Interviewer: The starting design is an antibody Fv against a STAS domain-containing protein from Nocardioides.

The target reads: MELVDNDGAIELTGRLDGRSSAEVREALYDHIERHPDEDVRVDVTHVESIDVTALNLLAAAALKVRRAGGQVVLVGCSPALRRVVAYRGWRRLFRLERAASE

The antibody reads: VH: QVQLQQSGPDVVRPGVSVKISCKGSGYTSKNVQFHWVKQSHAKSLEWIGVIYSRSGNTKYNQKFKGKAAITVDKSSSTAYLELARLTSEDSAIYYCASGTVRNPAAYWGQGTSVTVSS VL: DIVLTQSPATLSVTPGDSVSLSCRASQTIDENLHWYQQKSHESPRLLIKYADERLSGIPSRFSGSGSGTDFTLSINSVETEDFGMYFCQQSDAYPRTFGAGTKLELK

A model of the two together, with the target as the first chain:
Amino acid sequence: MELVDNDGAIELTGRLDGRSSAEVREALYDHIERHPDEDVRVDVTHVESIDVTALNLLAAAALKVRRAGGQVVLVGCSPALRRVVAYRGWRRLFRLERAASE
Amino acid sequence: QVQLQQSGPDVVRPGVSVKISCKGSGYTSKNVQFHWVKQSHAKSLEWIGVIYSRSGNTKYNQKFKGKAAITVDKSSSTAYLELARLTSEDSAIYYCASGTVRNPAAYWGQGTSVTVSS
Amino acid sequence: DIVLTQSPATLSVTPGDSVSLSCRASQTIDENLHWYQQKSHESPRLLIKYADERLSGIPSRFSGSGSGTDFTLSINSVETEDFGMYFCQQSDAYPRTFGAGTKLELK
């Protein structure tokens, strides 16, 4: 799993599981602390897999951002991930956008 | 409260460029999106592009690449739209709008009329 | 580009009538649909964000519904100040796009 913080966007690649979930949460919380009340764009276009632990940590971070007045945007969600967000009732917790074409 | 003040109307000849300003005030966040929207005489609205005020990153509607350039001056919270090599088809009202993902395009400037006459 | 098709093009009504305005997307946009009002010689004003979230200060007679491809703006008991143009706009993809609008006018 790789995480790149590109000034107003967080790009994730690879597998989000186990220990990498904790690393992603820590990076997201550090980003939120540095940029309170701002939107957080999380690009998941190149994420290969996400387990339940990683999803729950992202949801917790998204709730923290919303309480501070911002919004987490997931960019480039797979169809499967979009269905999970819908099934969990997270449509207001995460806003979803398509990835920009290459 | 957030307010957006646009520069005044322009009447210009074909082939020149024009630069429209949009000064924002009342923001608490340092990173807002400034959008530019064209409204032609047919009343249609076309999205030109966006600039993120902290990073200066832009995204453009492909239709306006080469026509429009969007910039921002972070110290004055002022966004700019430059339109190049104007033709009569560029005559329109140009709006700036600002927002965030949570509050998309919630604030609009008063509009700037650009008239291209021969 | 995502095409938004608004219908009808014009609604002629009497104050007190209730109306529904339709916006249909060419592909699913989830809830990434916003409604604007534009009165004559004014800037657009955001009424409803994300399909159904009314902005603060917008009268409760305005409501939005829908997801996916079919969206509706409802005005319960139209008032004289409601006449004007109504546009939908999507934020699911770049470029952002608008519908052509529905004109709400006095019968």

With each chain numbered sequentially, how does it sit?

Designer: It covers a highly charged surface. The heavy chain meets loops carrying target Asp7, Glu38 and Asp39, while the light chain faces target Arg82 and the stretch from Arg91 to Arg98. All structures and shifts in binding here come from computation, not measurement.

Interviewer: Taking this as the template, what does heavy Arg54 to Ser do?

Designer: Predicted affinity falls sharply. In CDR-H2, the arginine forms salt bridges with target Asp7 and Glu38 and rests against His35. The variant cannot be placed reliably, probably because serine has neither the reach nor the charge for that acidic patch.

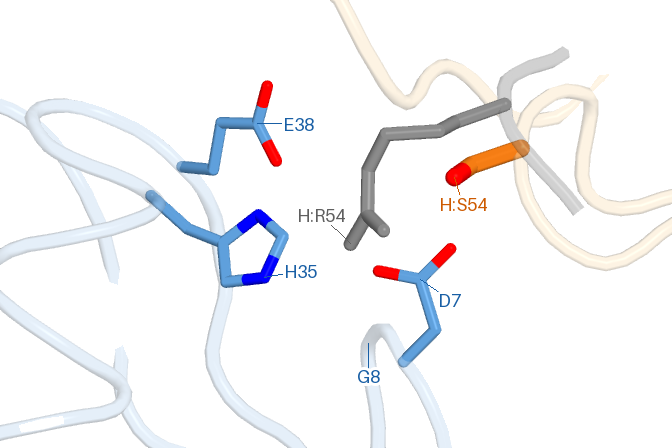
Heavy Arg54 to Ser near target Asp7, His35 and Glu38, with the old side chain gray, the new orange and the target blue. Dashes in these pictures mark polar contacts in a single prediction; the description keeps to bonds found in a majority of the models.

Interviewer: And light Asp92 to Ala, in CDR-L3?

Designer: It is predicted to improve binding, and becomes the template. Alanine gives up salt bridges to target Arg82 and Arg98, along with packing on Arg98, but keeps the backbone-to-backbone hydrogen bond to Arg98. Those losses don't explain the gain, though exposed salt bridges can be worth little once the cost of shedding water is paid.

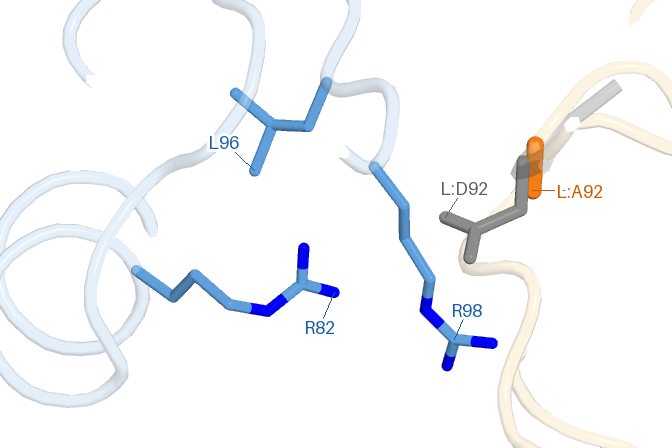
Light Asp92 to Ala beside target Arg82, Leu96 and Arg98.

Interviewer: What about light Arg96 to Tyr, in the same loop?

Designer: Predicted affinity falls, so arginine stays. Its salt bridge to target Glu97 gives way to a ring that only grazes Glu97 and Arg41. Heavy Tyr52 gains a hydrogen bond to target Arg41, apparently too little to compensate.

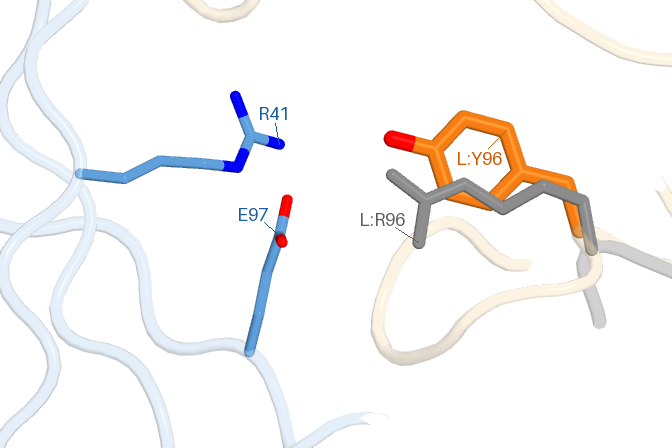
Light Arg96 to Tyr with target Arg41 and Glu97.

Interviewer: How does heavy Val101 to Phe fare?

Designer: It is predicted to impair binding severely. This CDR-H3 valine nestles among target Asp39, Gln71, Val73 and Arg95, with a backbone hydrogen bond to Asp39. With phenylalanine no dependable pose emerges, which suggests the niche cannot take a ring.

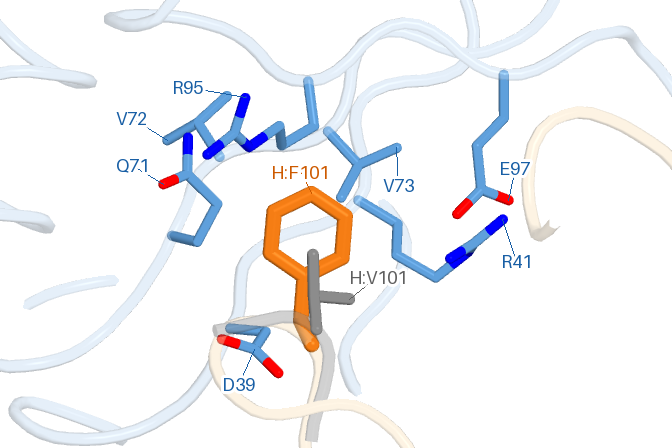
Heavy Val101 to Phe, laid onto the template's pose, among target Asp39, Gln71, Val73 and Arg95.

Interviewer: Light Asp30 to Trp, in CDR-L1?

Designer: Predicted affinity rises, and this variant is the new template. Aspartate offers a salt bridge to target Arg82, whereas tryptophan lies against Arg82, Leu96, Glu97 and Arg98. Long charged side chains have hydrocarbon stems, and covering these with a broad ring plausibly outweighs the lost charge pair.

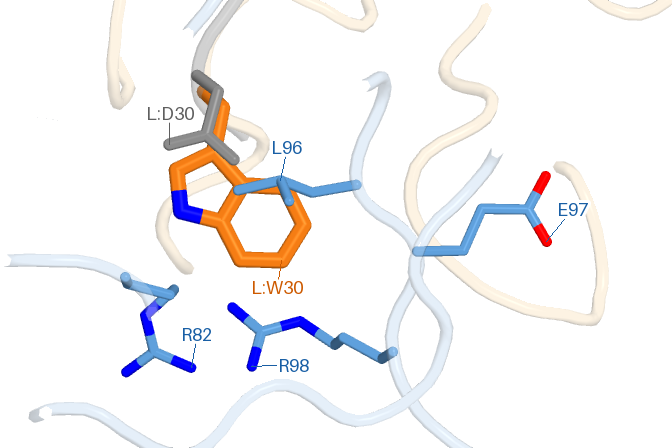
Light Asp30 to Trp against target Arg82, Leu96, Glu97 and Arg98.

Interviewer: Back at heavy Val101, what about a change to Pro?

Designer: Predicted affinity drops steeply. Proline, which has no backbone NH, loses the hydrogen bond to target Asp39. It leaves Gln71, Val73 and Arg95 and sits against Asp37, Glu38 and Asp39, while light Glu31 gains a salt bridge to target Arg91. Taken with phenylalanine, this suggests the site needs valine's shape and backbone, so valine stays.

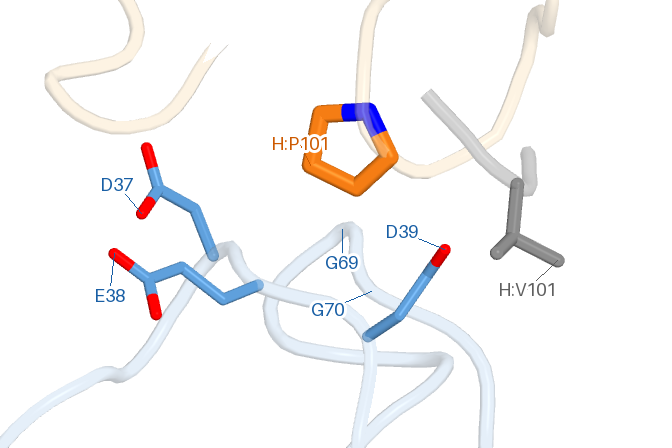
Heavy Val101 to Pro, with the old binder laid onto the new pose, near target Asp37, Glu38 and Asp39.

Interviewer: What happens with light Tyr94 to Phe?

Designer: Predicted affinity holds steady, and the template stands. This CDR-L3 tyrosine only brushes target Arg41 and Glu97, and phenylalanine still brushes Glu97, so the hydroxyl seems to contribute little.

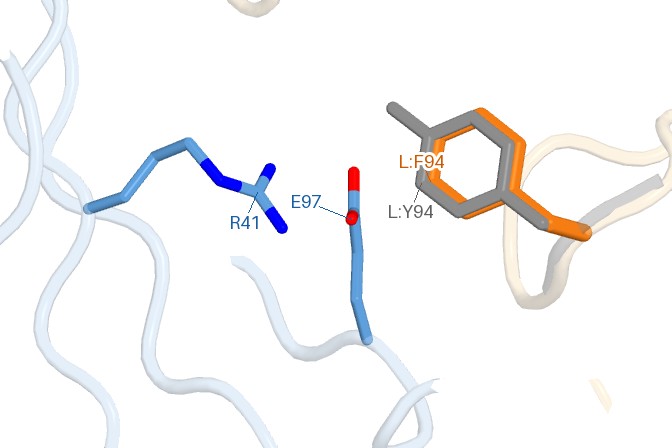
Light Tyr94 to Phe near target Arg41 and Glu97.

Interviewer: And light Asp52 to Pro, in CDR-L2?

Designer: Predicted binding is essentially unchanged, so it isn't adopted. In this template the aspartate hardly reaches target Arg92, and proline makes no lasting contact. Light Glu31 picks up a salt bridge to target Arg91, which may offset any loss.

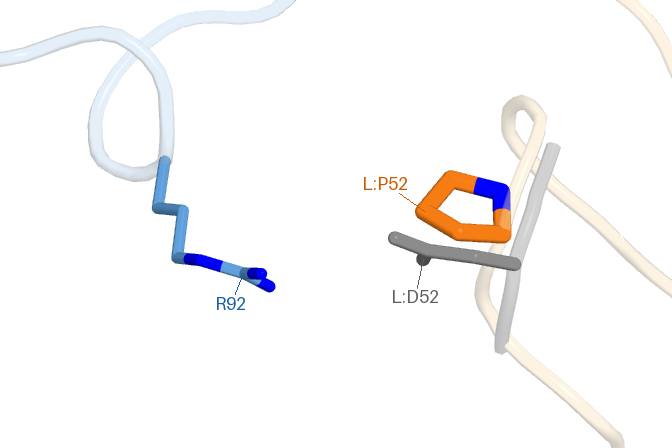
Light Asp52 to Pro near target Arg92.

Interviewer: Nearby, light Tyr50 to Asn?

Designer: That is predicted to impair binding greatly, and tyrosine stays. Both residues lie against target Arg95, so the contacts alone don't explain it. One possibility is that an aromatic face suits arginine far better than a small amide does.

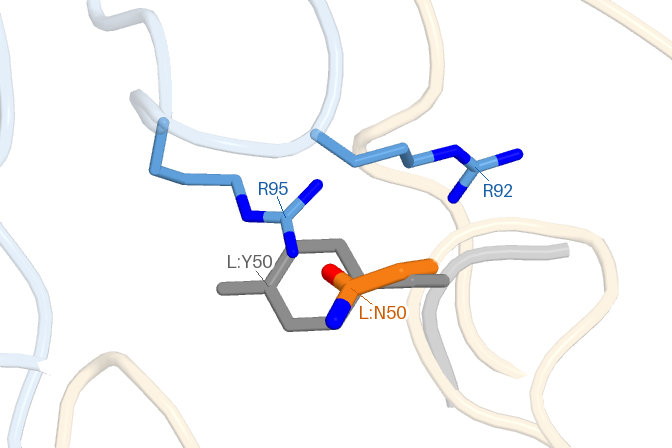
Light Tyr50 to Asn with target Arg92 and Arg95.

Interviewer: What does heavy Thr100 to Lys do?

Designer: Predicted affinity falls a long way, and the change is dropped. Threonine makes only glancing contact with target Asp39. Lysine could in principle pair with that acid, yet the variant finds no convincing placement. It may disturb CDR-H3 right beside heavy Val101.

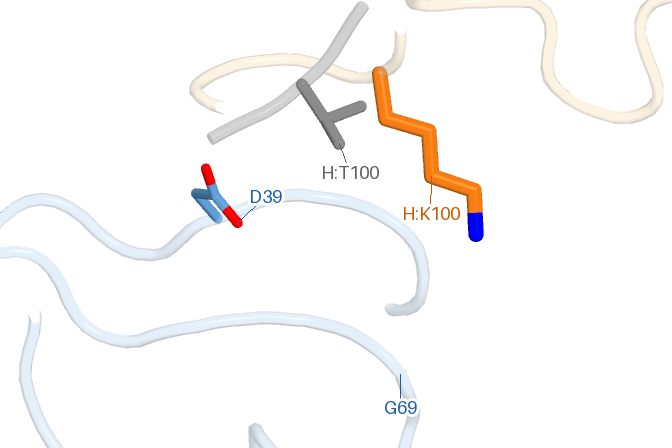
Heavy Thr100 to Lys near target Asp39 and Gly69.

Interviewer: Light Gln27 to Tyr, in CDR-L1?

Designer: Predicted affinity stays about level, so glutamine remains. Either side chain rests on target Arg98, and the ring adds no new partner.

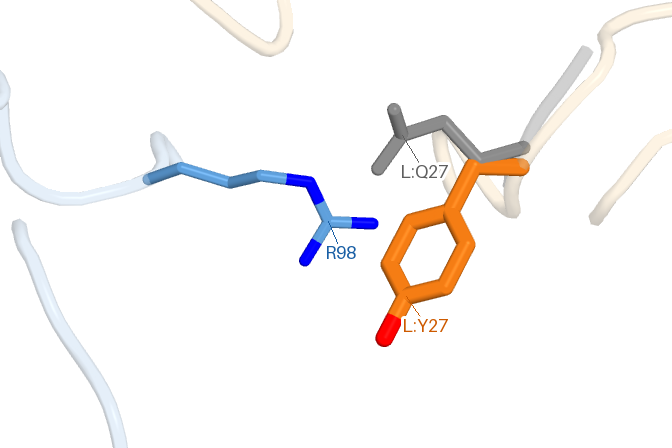
Light Gln27 to Tyr beside target Arg98.

Interviewer: How about heavy Gln33 to Glu, in CDR-H1?

Designer: This is predicted to improve binding, and is carried forward. Glutamine just skims target Asp39. Glutamate, nearly the same shape, forms a salt bridge with target Arg41, which seems to outweigh having the like charge of Asp39 close by.

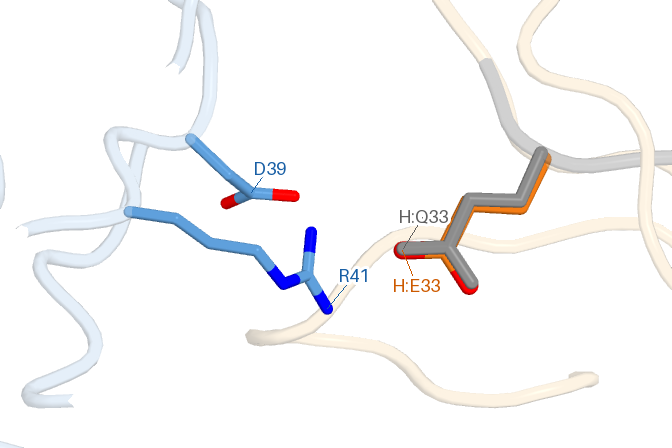
Heavy Gln33 to Glu with target Asp39 and Arg41.

Interviewer: And light Ser91 to Gly, in CDR-L3?

Designer: There is no real shift in predicted affinity, so serine stays. Both residues have only a faint contact with target Glu97. Elsewhere, heavy Arg102 settles against target Arg66, and light Glu31 and Tyr50 engage target Arg91, without net benefit.

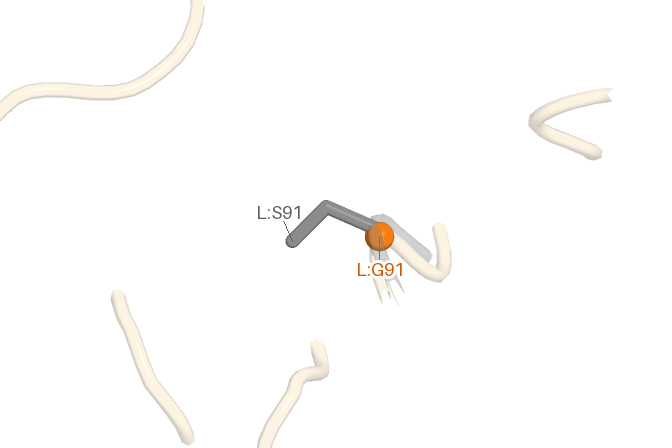
Light Ser91 to Gly, with no target residue close enough to be drawn.

Interviewer: What about light Ala93 to Arg?

Designer: Binding is predicted to be badly impaired, and alanine is kept. It sits against target Arg98, and with arginine there the complex has no trustworthy pose. Added bulk and a like charge beside Arg98 are the likely trouble.

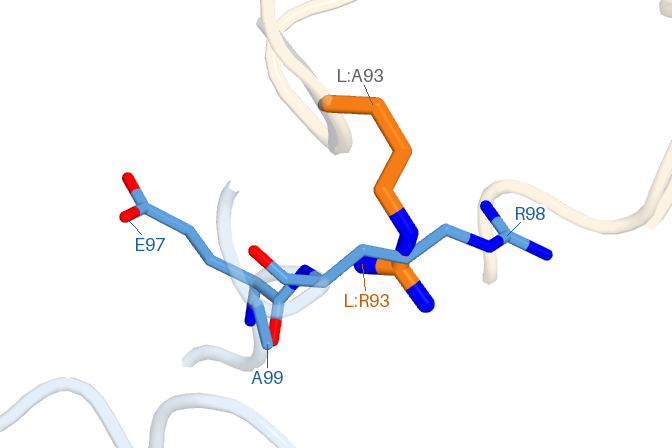
Light Ala93 to Arg, laid onto the template's pose, near target Glu97, Arg98 and Ala99.

Interviewer: What if heavy Thr100 to Ala comes together with light Tyr94 to Asn?

Designer: Predicted affinity plunges, so neither is kept. Threonine only skirts target Asp39, as tyrosine does Arg41 and Glu97, yet the variant cannot be docked with confidence. These residues may support their loops, but the blame can't be assigned to either change.

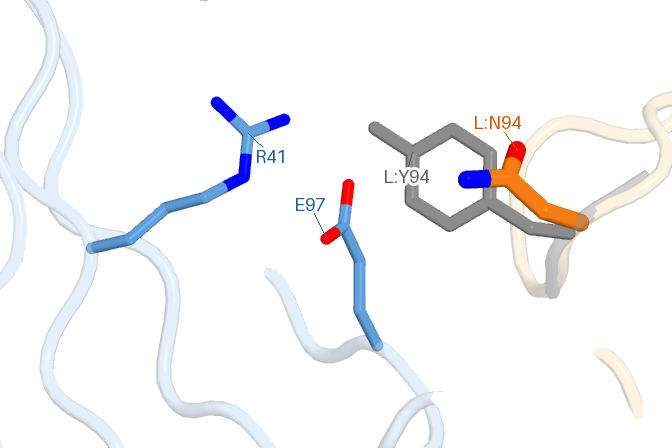
Light Tyr94 to Asn, laid onto the template's pose, near target Arg41 and Glu97.

Interviewer: And heavy Tyr52 to Gly with light Glu31 to Tyr?

Designer: Together they are predicted to improve binding, and both enter the template. In CDR-H2, glycine gives up a marginal contact with target Arg41. In CDR-L1, tyrosine lies against target Arg91, which glutamate scarcely reaches. Heavy Arg102 and light Gln27 gain packing on target Arg66 and Arg98 respectively, light Tyr50 gains a backbone hydrogen bond with target Arg91, and heavy Glu33 no longer crowds target Asp39. Any of this could help, and neither change can be credited alone.

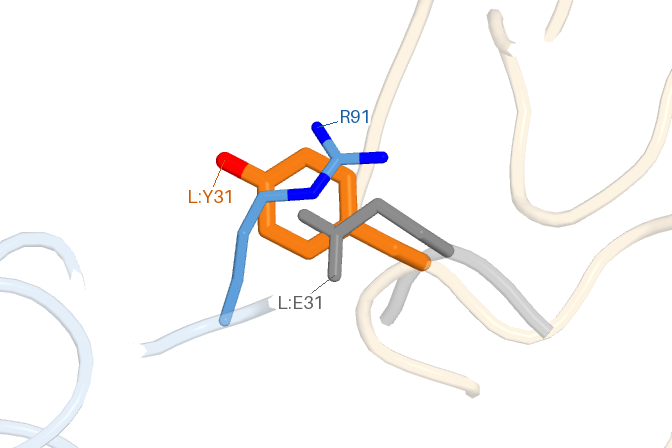
Light Glu31 to Tyr against target Arg91.

Interviewer: Which design comes out best overall?

Designer: That one, with predicted affinity far above the start and a confidently modelled interface. It carries heavy Glu33 and Gly52, and light Trp30, Tyr31 and Ala92.

Its sequence is: VH: QVQLQQSGPDVVRPGVSVKISCKGSGYTSKNVEFHWVKQSHAKSLEWIGVIGSRSGNTKYNQKFKGKAAITVDKSSSTAYLELARLTSEDSAIYYCASGTVRNPAAYWGQGTSVTVSS VL: DIVLTQSPATLSVTPGDSVSLSCRASQTIWYNLHWYQQKSHESPRLLIKYADERLSGIPSRFSGSGSGTDFTLSINSVETEDFGMYFCQQSAAYPRTFGAGTKLELK

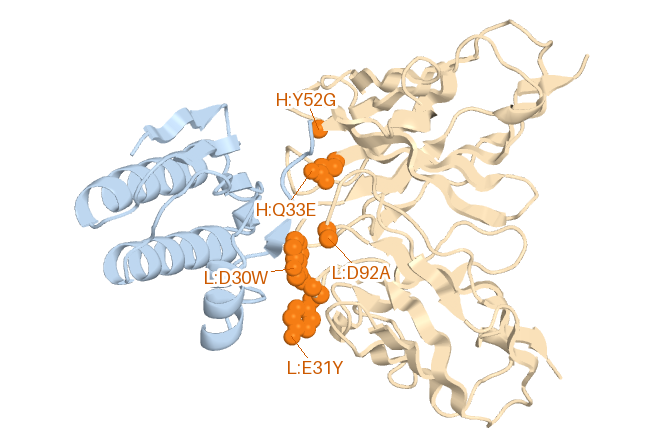
The whole final complex, with the target pale blue, the binder pale orange and side chains that differ from the start as orange spheres.

Interviewer: So what does this target want from a binder?

Designer: The predictions favor a compact valine at heavy 101, fitted among target Asp39, Gln71, Val73 and Arg95 with its backbone hydrogen bond intact. They also favor particular charge pairs: heavy Arg54 with target Asp7 and Glu38, heavy Glu33 with target Arg41, and light Arg96 with target Glu97.

Along the target's arginine-rich stretch, an acid is not always the preferred partner. Aromatic faces do well, with light Trp30 over target Arg82 and Leu96 to Arg98, light Tyr50 on target Arg95, and possibly light Tyr31 on target Arg91. Beside target Arg98, small residues at light 92 and 93 are favored.

The things to avoid are a ring or proline at heavy 101, lysine at heavy 100, arginine at light 93, asparagine in place of light Tyr50, and removing the charge from heavy Arg54 or light Arg96.